User: The target is an HTH arsR-type domain-containing protein: MADDLFKALADPTRRRILDELVERNGQTLFEICARLTTKHGLGLSRQAISQHLAVLEAAGLVHTRRQGRCKFHDLDTEPLEHIVTRWLRPEAPESTP

The starting nanobody, numbered sequentially along its chain, is: EVQLVESGGRLVRTGGSLRLSCAASGFINGVLLMGWFRQAPGKEREVVAAITRKIGTTWHADFVKGRFTISRDNAKNTVYLQMNSLKPEDTAVYYCAAGSLGLALLGVFLFDYWGQGTQVTVSS

Model: All structures and effects described here are computational predictions, with no binding measurements behind them.

User: The first step makes p.Asn29Gln and p.Leu32Phe in the binder's CDR1. Asn29 grazes the target around Val22 and Leu75, while Leu32 rests on target Thr77 and Leu80. Does the variant bind more poorly, as my colleague thinks?

Model: Yes, predicted binding is weaker, and the variant has no dependable placement on the target. A rigid aromatic ring may fit the leucine's space badly, though either substitution could be responsible. The starting design remains the reference.

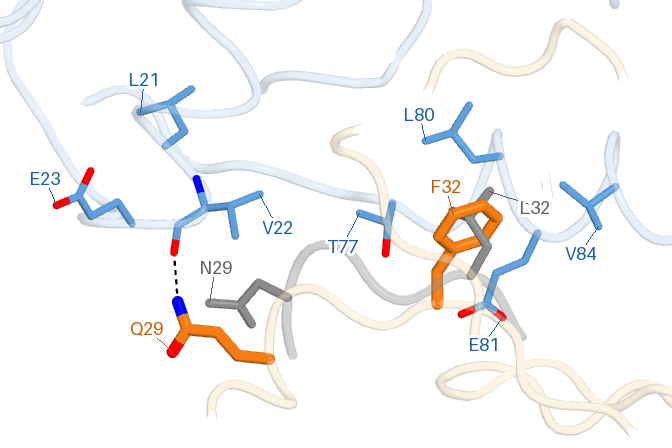
Binder p.Leu32Phe and p.Asn29Gln near target Val22, Thr77 and Leu80, with old side chains gray, new ones orange and target residues blue. Only one of the repeated predictions is pictured each time, with dashes for its possible hydrogen bonds; the text follows the consensus of the predictions, so the two can differ.

User: Next come p.Phe27Tyr, p.Gly30Ser, p.Arg53Ser and p.Leu110Phe. In CDR1, Phe27 lies against target Glu23 and Gly30 brushes target Val22. In CDR2, Arg53 hydrogen-bonds through its backbone to target Glu81, while CDR3's Leu110 has no stable contact. Any binding penalty?

Model: Yes, a large predicted penalty, so the reference stays. No reliable pose emerges, and the loss cannot be assigned to any one substitution.

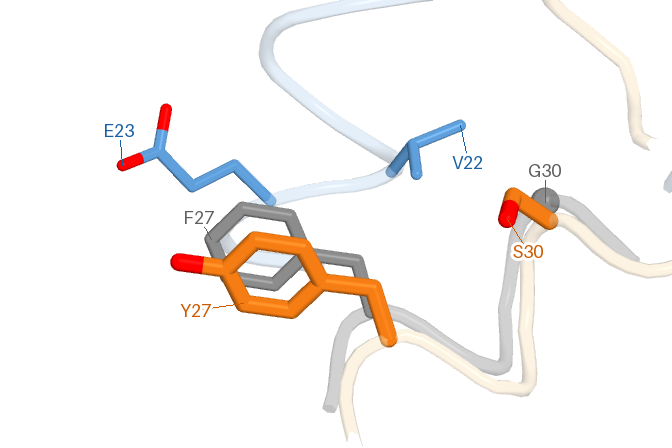
Binder p.Phe27Tyr and p.Gly30Ser beside target Val22 and Glu23.

User: Consider p.Phe27Met, p.Leu32His, p.Thr52Arg and p.Phe111Trp. Phe27 meets target Glu23, Leu32 meets target Thr77 and Leu80, Thr52 hydrogen-bonds to target Glu81, and Phe111 skims target Pro93. Is this variant predicted to bind more strongly?

Model: No, it appears to bind far more weakly, with its position unresolved. Histidine may be too polar beside target Leu80, and arginine, despite its complementary charge, may be too long to replace threonine's hydrogen bond.

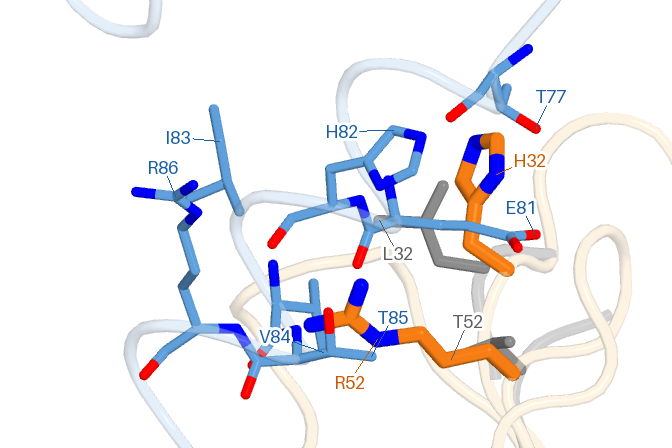
Binder p.Leu32His and p.Thr52Arg, laid onto the earlier pose, near target Thr77, Glu81 and Val84.

User: This step pairs p.Ile28Thr with p.Phe109Pro. Ile28 has no lasting contact, whereas CDR3's Phe109 sits against target Ile83 and Val84. Would that make the binder better?

Model: Probably not; it looks worse, and the prediction settles on no clear pose. Proline removes an aromatic ring from a hydrophobic stretch of target helix and constrains the loop's backbone, either of which could hurt.

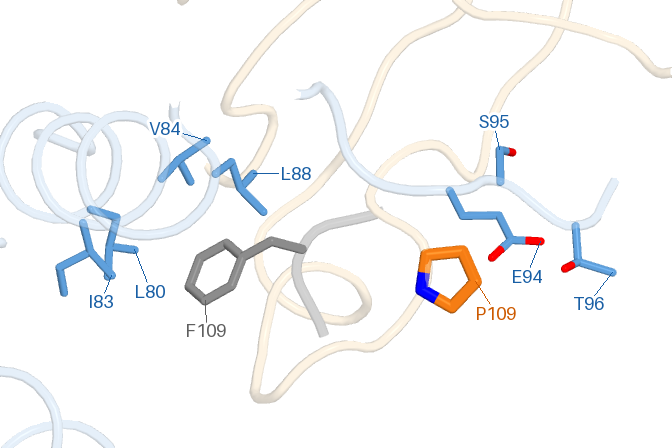
Binder p.Phe109Pro, superimposed on the earlier pose, near target Ile83, Val84 and Leu88.

User: Now take p.Asn29Asp and p.Arg53Gly. Asn29 lightly touches target Leu21, Val22 and nearby residues, and Arg53 has its backbone bond to target Glu81. Determine whether binding rises.

Model: No, predicted binding falls, and the docking is uncertain. Aspartate may bring an unwelcome charge to a partly nonpolar patch. Glycine can still form a backbone bond, but might loosen CDR2.

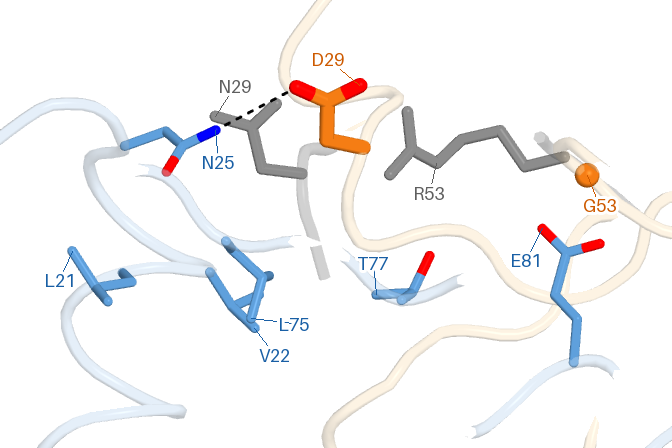
Binder p.Asn29Asp and p.Arg53Gly with target Val22, Leu75 and Glu81.

User: With p.Ile55Val and p.Leu105Glu, my colleague expects poorer binding than the reference. Ile55 lies along target Glu78, Glu81 and His82, and Leu105 against target Leu9 and Arg15. Is that expectation borne out?

Model: Yes, the prediction agrees with your colleague and offers no trustworthy pose. Valine shortens a packing side chain, while glutamate probably suits target Leu9 poorly, even with an arginine nearby.

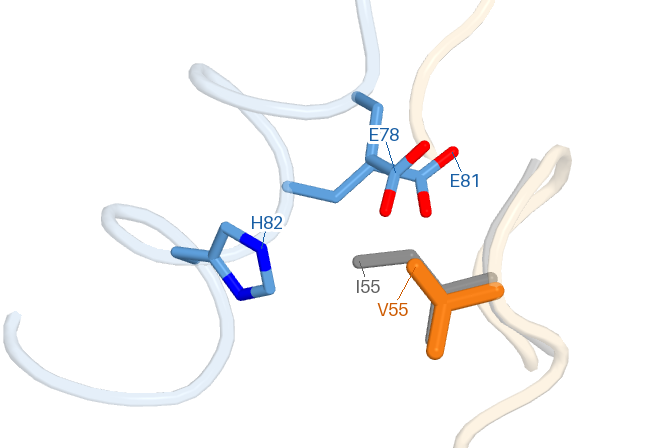
Binder p.Ile55Val beside target Glu78, Glu81 and His82.

User: Then there are p.Arg53Trp and p.Leu103Gly. Arg53 bonds to target Glu81 by its backbone, and Leu103 in CDR3 makes no consistent contact. Is there a binding penalty?

Model: Yes, a penalty is predicted, with no well-defined complex. The contacts don't explain it, though altered loop shape is a possibility.

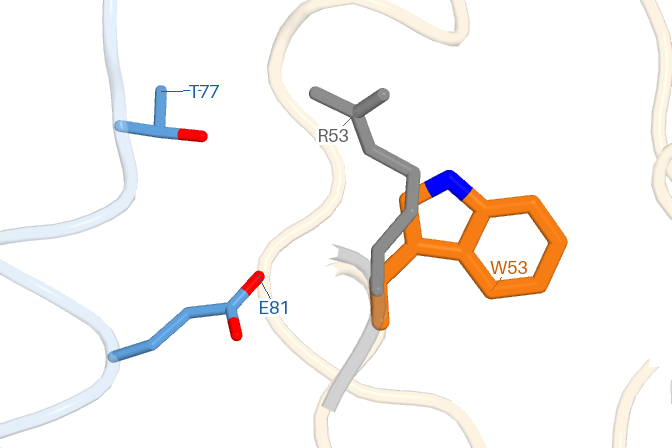
Binder p.Arg53Trp near target Thr77 and Glu81.

User: What about p.Arg53Lys and p.Leu110His? Again Arg53 offers its backbone to target Glu81, and Leu110 has no regular partner. Is stronger binding predicted?

Model: No, it appears weaker, and the placement is unreliable. Lysine preserves the charge, and the contacts give no clear cause. The reference is still the starting design.

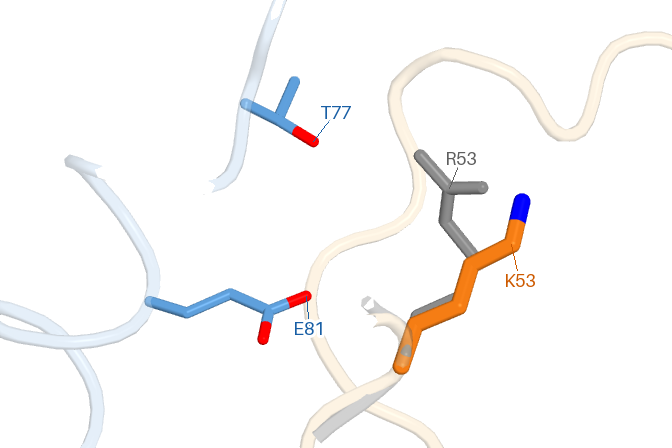
Binder p.Arg53Lys near target Thr77 and Glu81.

User: This step combines p.Val31Ile in CDR1 with p.Gly99Phe, p.Gly102Arg and p.Leu110Glu in CDR3. Val31 just reaches target Thr77 and Glu81, and the others have no steady contact. Would these improve the binder?

Model: Probably, yes. Predicted binding improves, and this becomes the reference. The pose shifts and Phe99 settles on target Val84, while Ile31 keeps the light contacts and Arg102 and Glu110 find no stable partner. Binder Leu33, Leu101 and Leu105 gain contacts with target Leu88, Leu75 and Leu18, respectively. Better hydrophobic coverage is a plausible reason, but no substitution is tested alone.

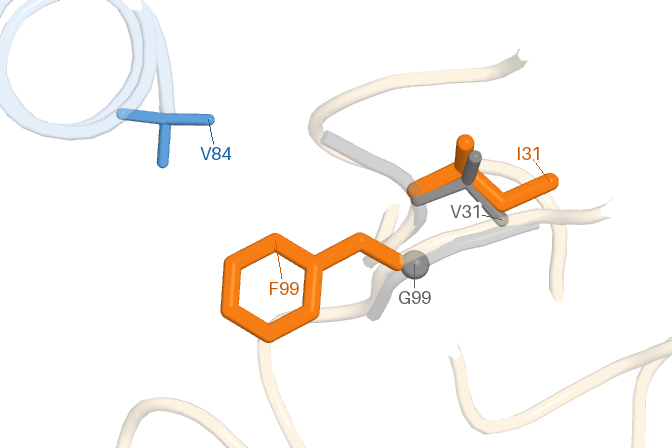
Binder p.Val31Ile and p.Gly99Phe with target Val84.

User: Next are p.Arg53Lys and p.Trp59Asp in CDR2. Arg53 has its backbone bond to target Glu81, and Trp59 now grazes target Leu88 and Arg89. Determine whether binding rises.

Model: No, it falls in the prediction. Lys53 keeps the bond, Asp59 forms a salt bridge with target Arg89, and binder Asn29 gains a hydrogen bond to the backbone of target Val22. However, the pose shifts and binder Lys54 loses its packing against target Glu81. The new salt bridge may not repay that rearrangement or the loss of the large ring.

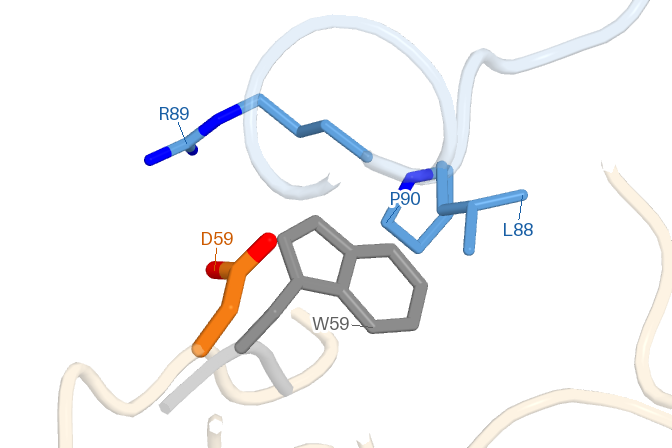
Binder p.Trp59Asp beside target Leu88, Arg89 and Pro90.

User: Take p.Asn29Gly and p.Thr57Ser. Asn29 brushes target Val22, Asn25, Leu75 and Thr77, and Thr57 brushes target Thr85. Is my colleague right to expect poorer binding?

Model: Yes, according to the prediction. In a shifted pose, Ser57 still skims target Thr85, but Gly29 no longer reaches target Val22 or Asn25. Those faint contacts may matter, or glycine may make CDR1 too flexible.

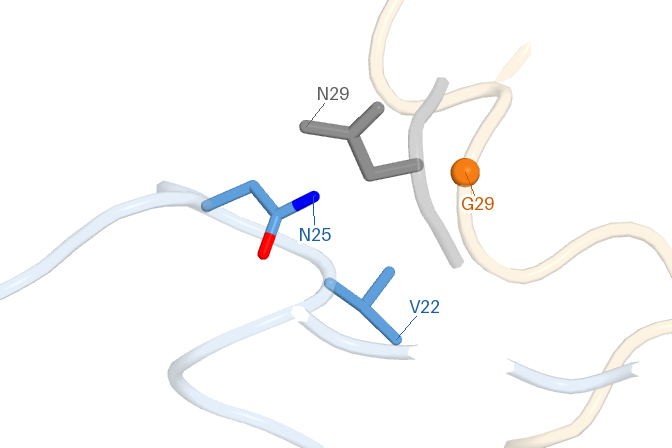
Binder p.Asn29Gly near target Val22 and Asn25.

User: Now CDR3 receives p.Phe99Arg and p.Leu101Pro. Phe99 rests on target Val84, and Leu101 on target Leu75. Any cost to binding?

Model: Yes, a predicted cost. Arg99 has no stable contact, and Pro101 meets target Val22 and Thr77 as the pose moves. The binder gains some packing, including on target Trp87, but its Phe27, Leu33 and Leu105 lose contacts. Giving up nonpolar side chains at target Val84 and Leu75 likely outweighs the gains.

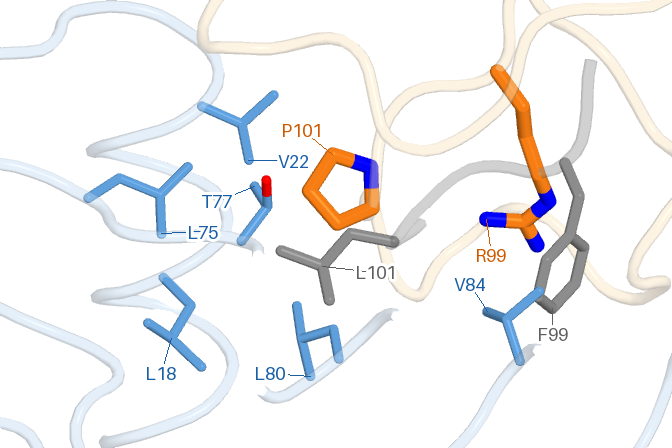
Binder p.Leu101Pro and p.Phe99Arg with target Val22, Leu75, Thr77 and Val84.

User: Consider p.Phe27Tyr, p.Asn29Tyr, p.Thr52Arg and p.Ile55Arg. Phe27 touches target Glu23, and Asn29 sits lightly near target Val22. Thr52 and the Ile55 backbone both hydrogen-bond to target Glu81. Is this variant predicted to bind more strongly?

Model: No, it appears much weaker, with no credible pose. Arginines might crowd the CDR2 site around target Glu81. That would fit the earlier large loss involving p.Thr52Arg, although both steps include other substitutions.

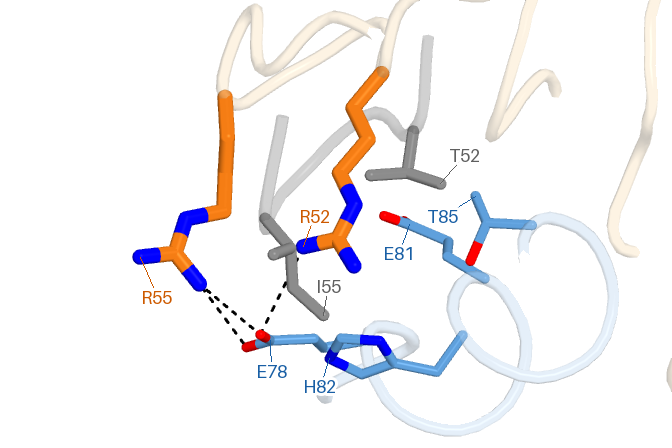
Binder p.Thr52Arg and p.Ile55Arg near target Glu78, Glu81, His82 and Thr85.

User: This step makes p.Leu32Glu and p.Leu33Met. Leu32 lies on target Thr77 and Leu80, and Leu33 on target Val84 and Leu88. Would the binder be better?

Model: Probably not; it looks far worse and cannot be placed with confidence. Burying a carboxylate against target Leu80, close to several acidic residues, is the likelier problem, though methionine may contribute.

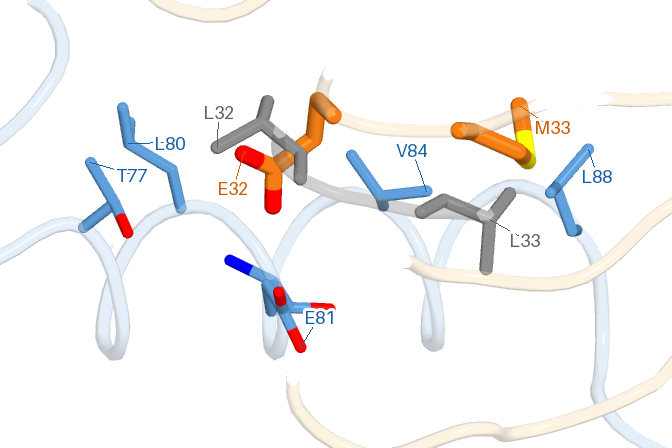
Binder p.Leu32Glu and p.Leu33Met with target Thr77, Leu80, Val84 and Leu88.

User: Next come p.Phe99Leu, p.Leu101Pro, p.Arg102Leu and p.Glu110Leu. Phe99 contacts target Val84 and Leu101 target Leu75, while Arg102 and Glu110 lack steady partners. Determine whether binding rises.

Model: No, predicted binding falls sharply, leaving no convincing pose, so the reference holds. Proline may distort CDR3, and losing the charged residues could also change how the loop sits.

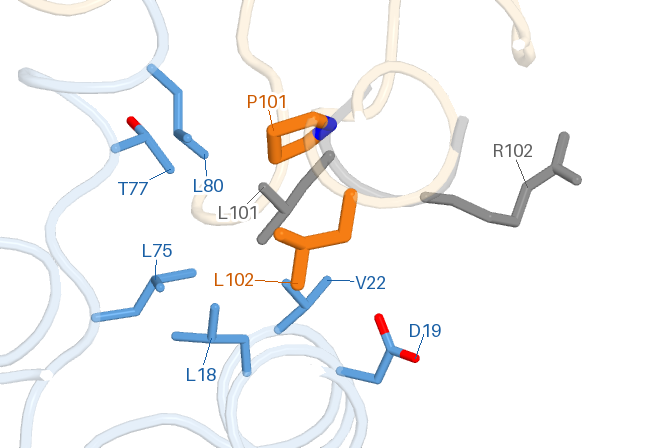
Binder p.Leu101Pro and p.Arg102Leu near target Leu18, Asp19, Val22 and Leu75.

User: Now take p.Leu33Ala and p.Ala104Ile. Leu33 touches target Val84 and Leu88, and Ala104 in CDR3 has no persistent contact. Is it true, as my colleague thinks, that this binds more poorly?

Model: No, it is predicted to bind more strongly and becomes the reference. Ala33 keeps only target Val84, while Ile104 reaches target Ile83. Binder Phe99 and Phe111 now meet target Trp87, and the Leu105 backbone hydrogen-bonds to target Arg15. Trimming one side chain while enlarging another may seat the binder better along the helix.

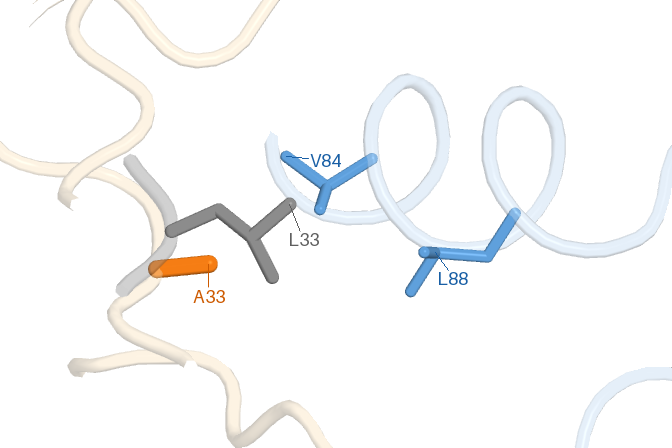
Binder p.Leu33Ala beside target Val84 and Leu88.

User: What about p.Leu101Tyr and p.Leu103Ser? Leu101 rests against target Leu75, and Leu103 has no stable contact. Any binding penalty?

Model: None; the prediction shows a bonus, and both are kept. Tyr101 lies against target Asp19 and Val22 and hydrogen-bonds to the aspartate, which also forms a salt bridge with binder Arg102. Binder Ile104 gains target Leu80, and Leu105 gains target Leu9 but loses its backbone bond. Binder Trp59 and Phe99 release target Leu88 and Trp87, respectively. Tyrosine plausibly suits this mixed patch by offering both a ring and a hydroxyl, though serine's share is unknown.

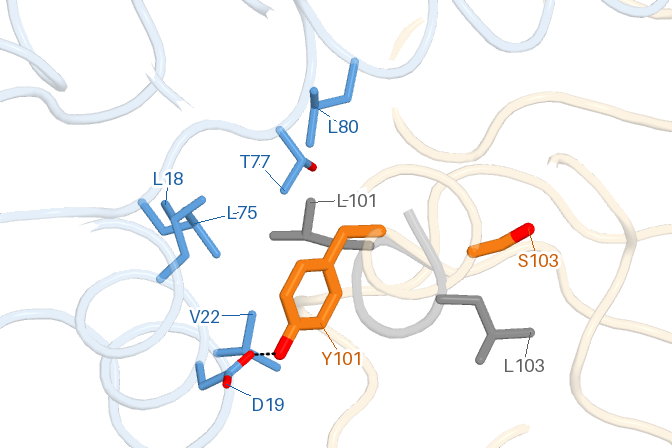
Binder p.Leu101Tyr and p.Leu103Ser near target Asp19, Val22, Leu75 and Leu80.

User: Which design comes out best overall?

Model: The current reference, which carries p.Val31Ile, p.Leu33Ala, p.Gly99Phe, p.Leu101Tyr, p.Gly102Arg, p.Leu103Ser, p.Ala104Ile and p.Leu110Glu. It is predicted to be far better than the start, with moderate confidence in its interface. Its sequence is: EVQLVESGGRLVRTGGSLRLSCAASGFINGILAMGWFRQAPGKEREVVAAITRKIGTTWHADFVKGRFTISRDNAKNTVYLQMNSLKPEDTAVYYCAAFSYRSILLGVFEFDYWGQGTQVTVSS

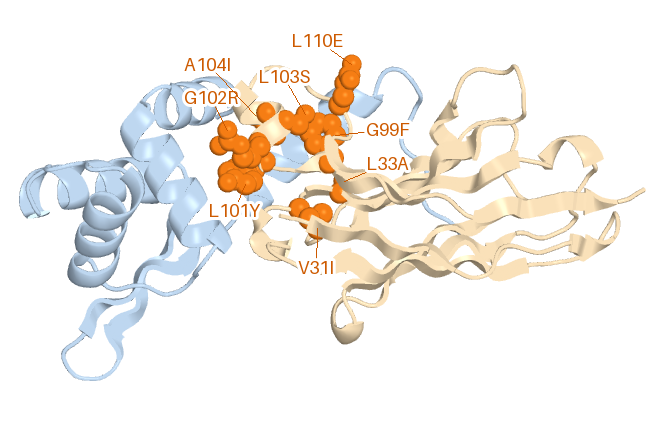
The whole final complex, with the target pale blue, the binder pale orange and side chains that differ from the start as orange spheres.

User: What does this target want from a binder?

Model: The predictions favor hydrophobic coverage of the target helix bearing Leu80, Ile83, Val84 and Trp87, supplied by aliphatic side chains at binder positions 32 and 104 and aromatic ones at 99 and 109. Binder Leu105 extends the packing to target Leu9 and Arg15, and alanine suffices at 33, at least alongside Ile104.

They also favor well-placed polar partners for the target's acidic residues. Binder Thr52 and the backbone of residues 53 to 55 hold target Glu81, Lys54 pairs with target Asp76, and Tyr101 and Arg102 engage target Asp19. Binder Phe27, Asn29, Trp59 and His60 add contacts with target Glu23, Val22, Glu91 and Glu94, respectively.

Because the substitutions come in groups, the warnings are tentative. The predictions disfavor variants that replace binder Leu32, Asn29 or Arg53, put charge at hydrophobic positions 99 or 105, place proline at 101 or 109, or bring arginine into 52 or 55, where the compact threonine and isoleucine appear to fit the target better.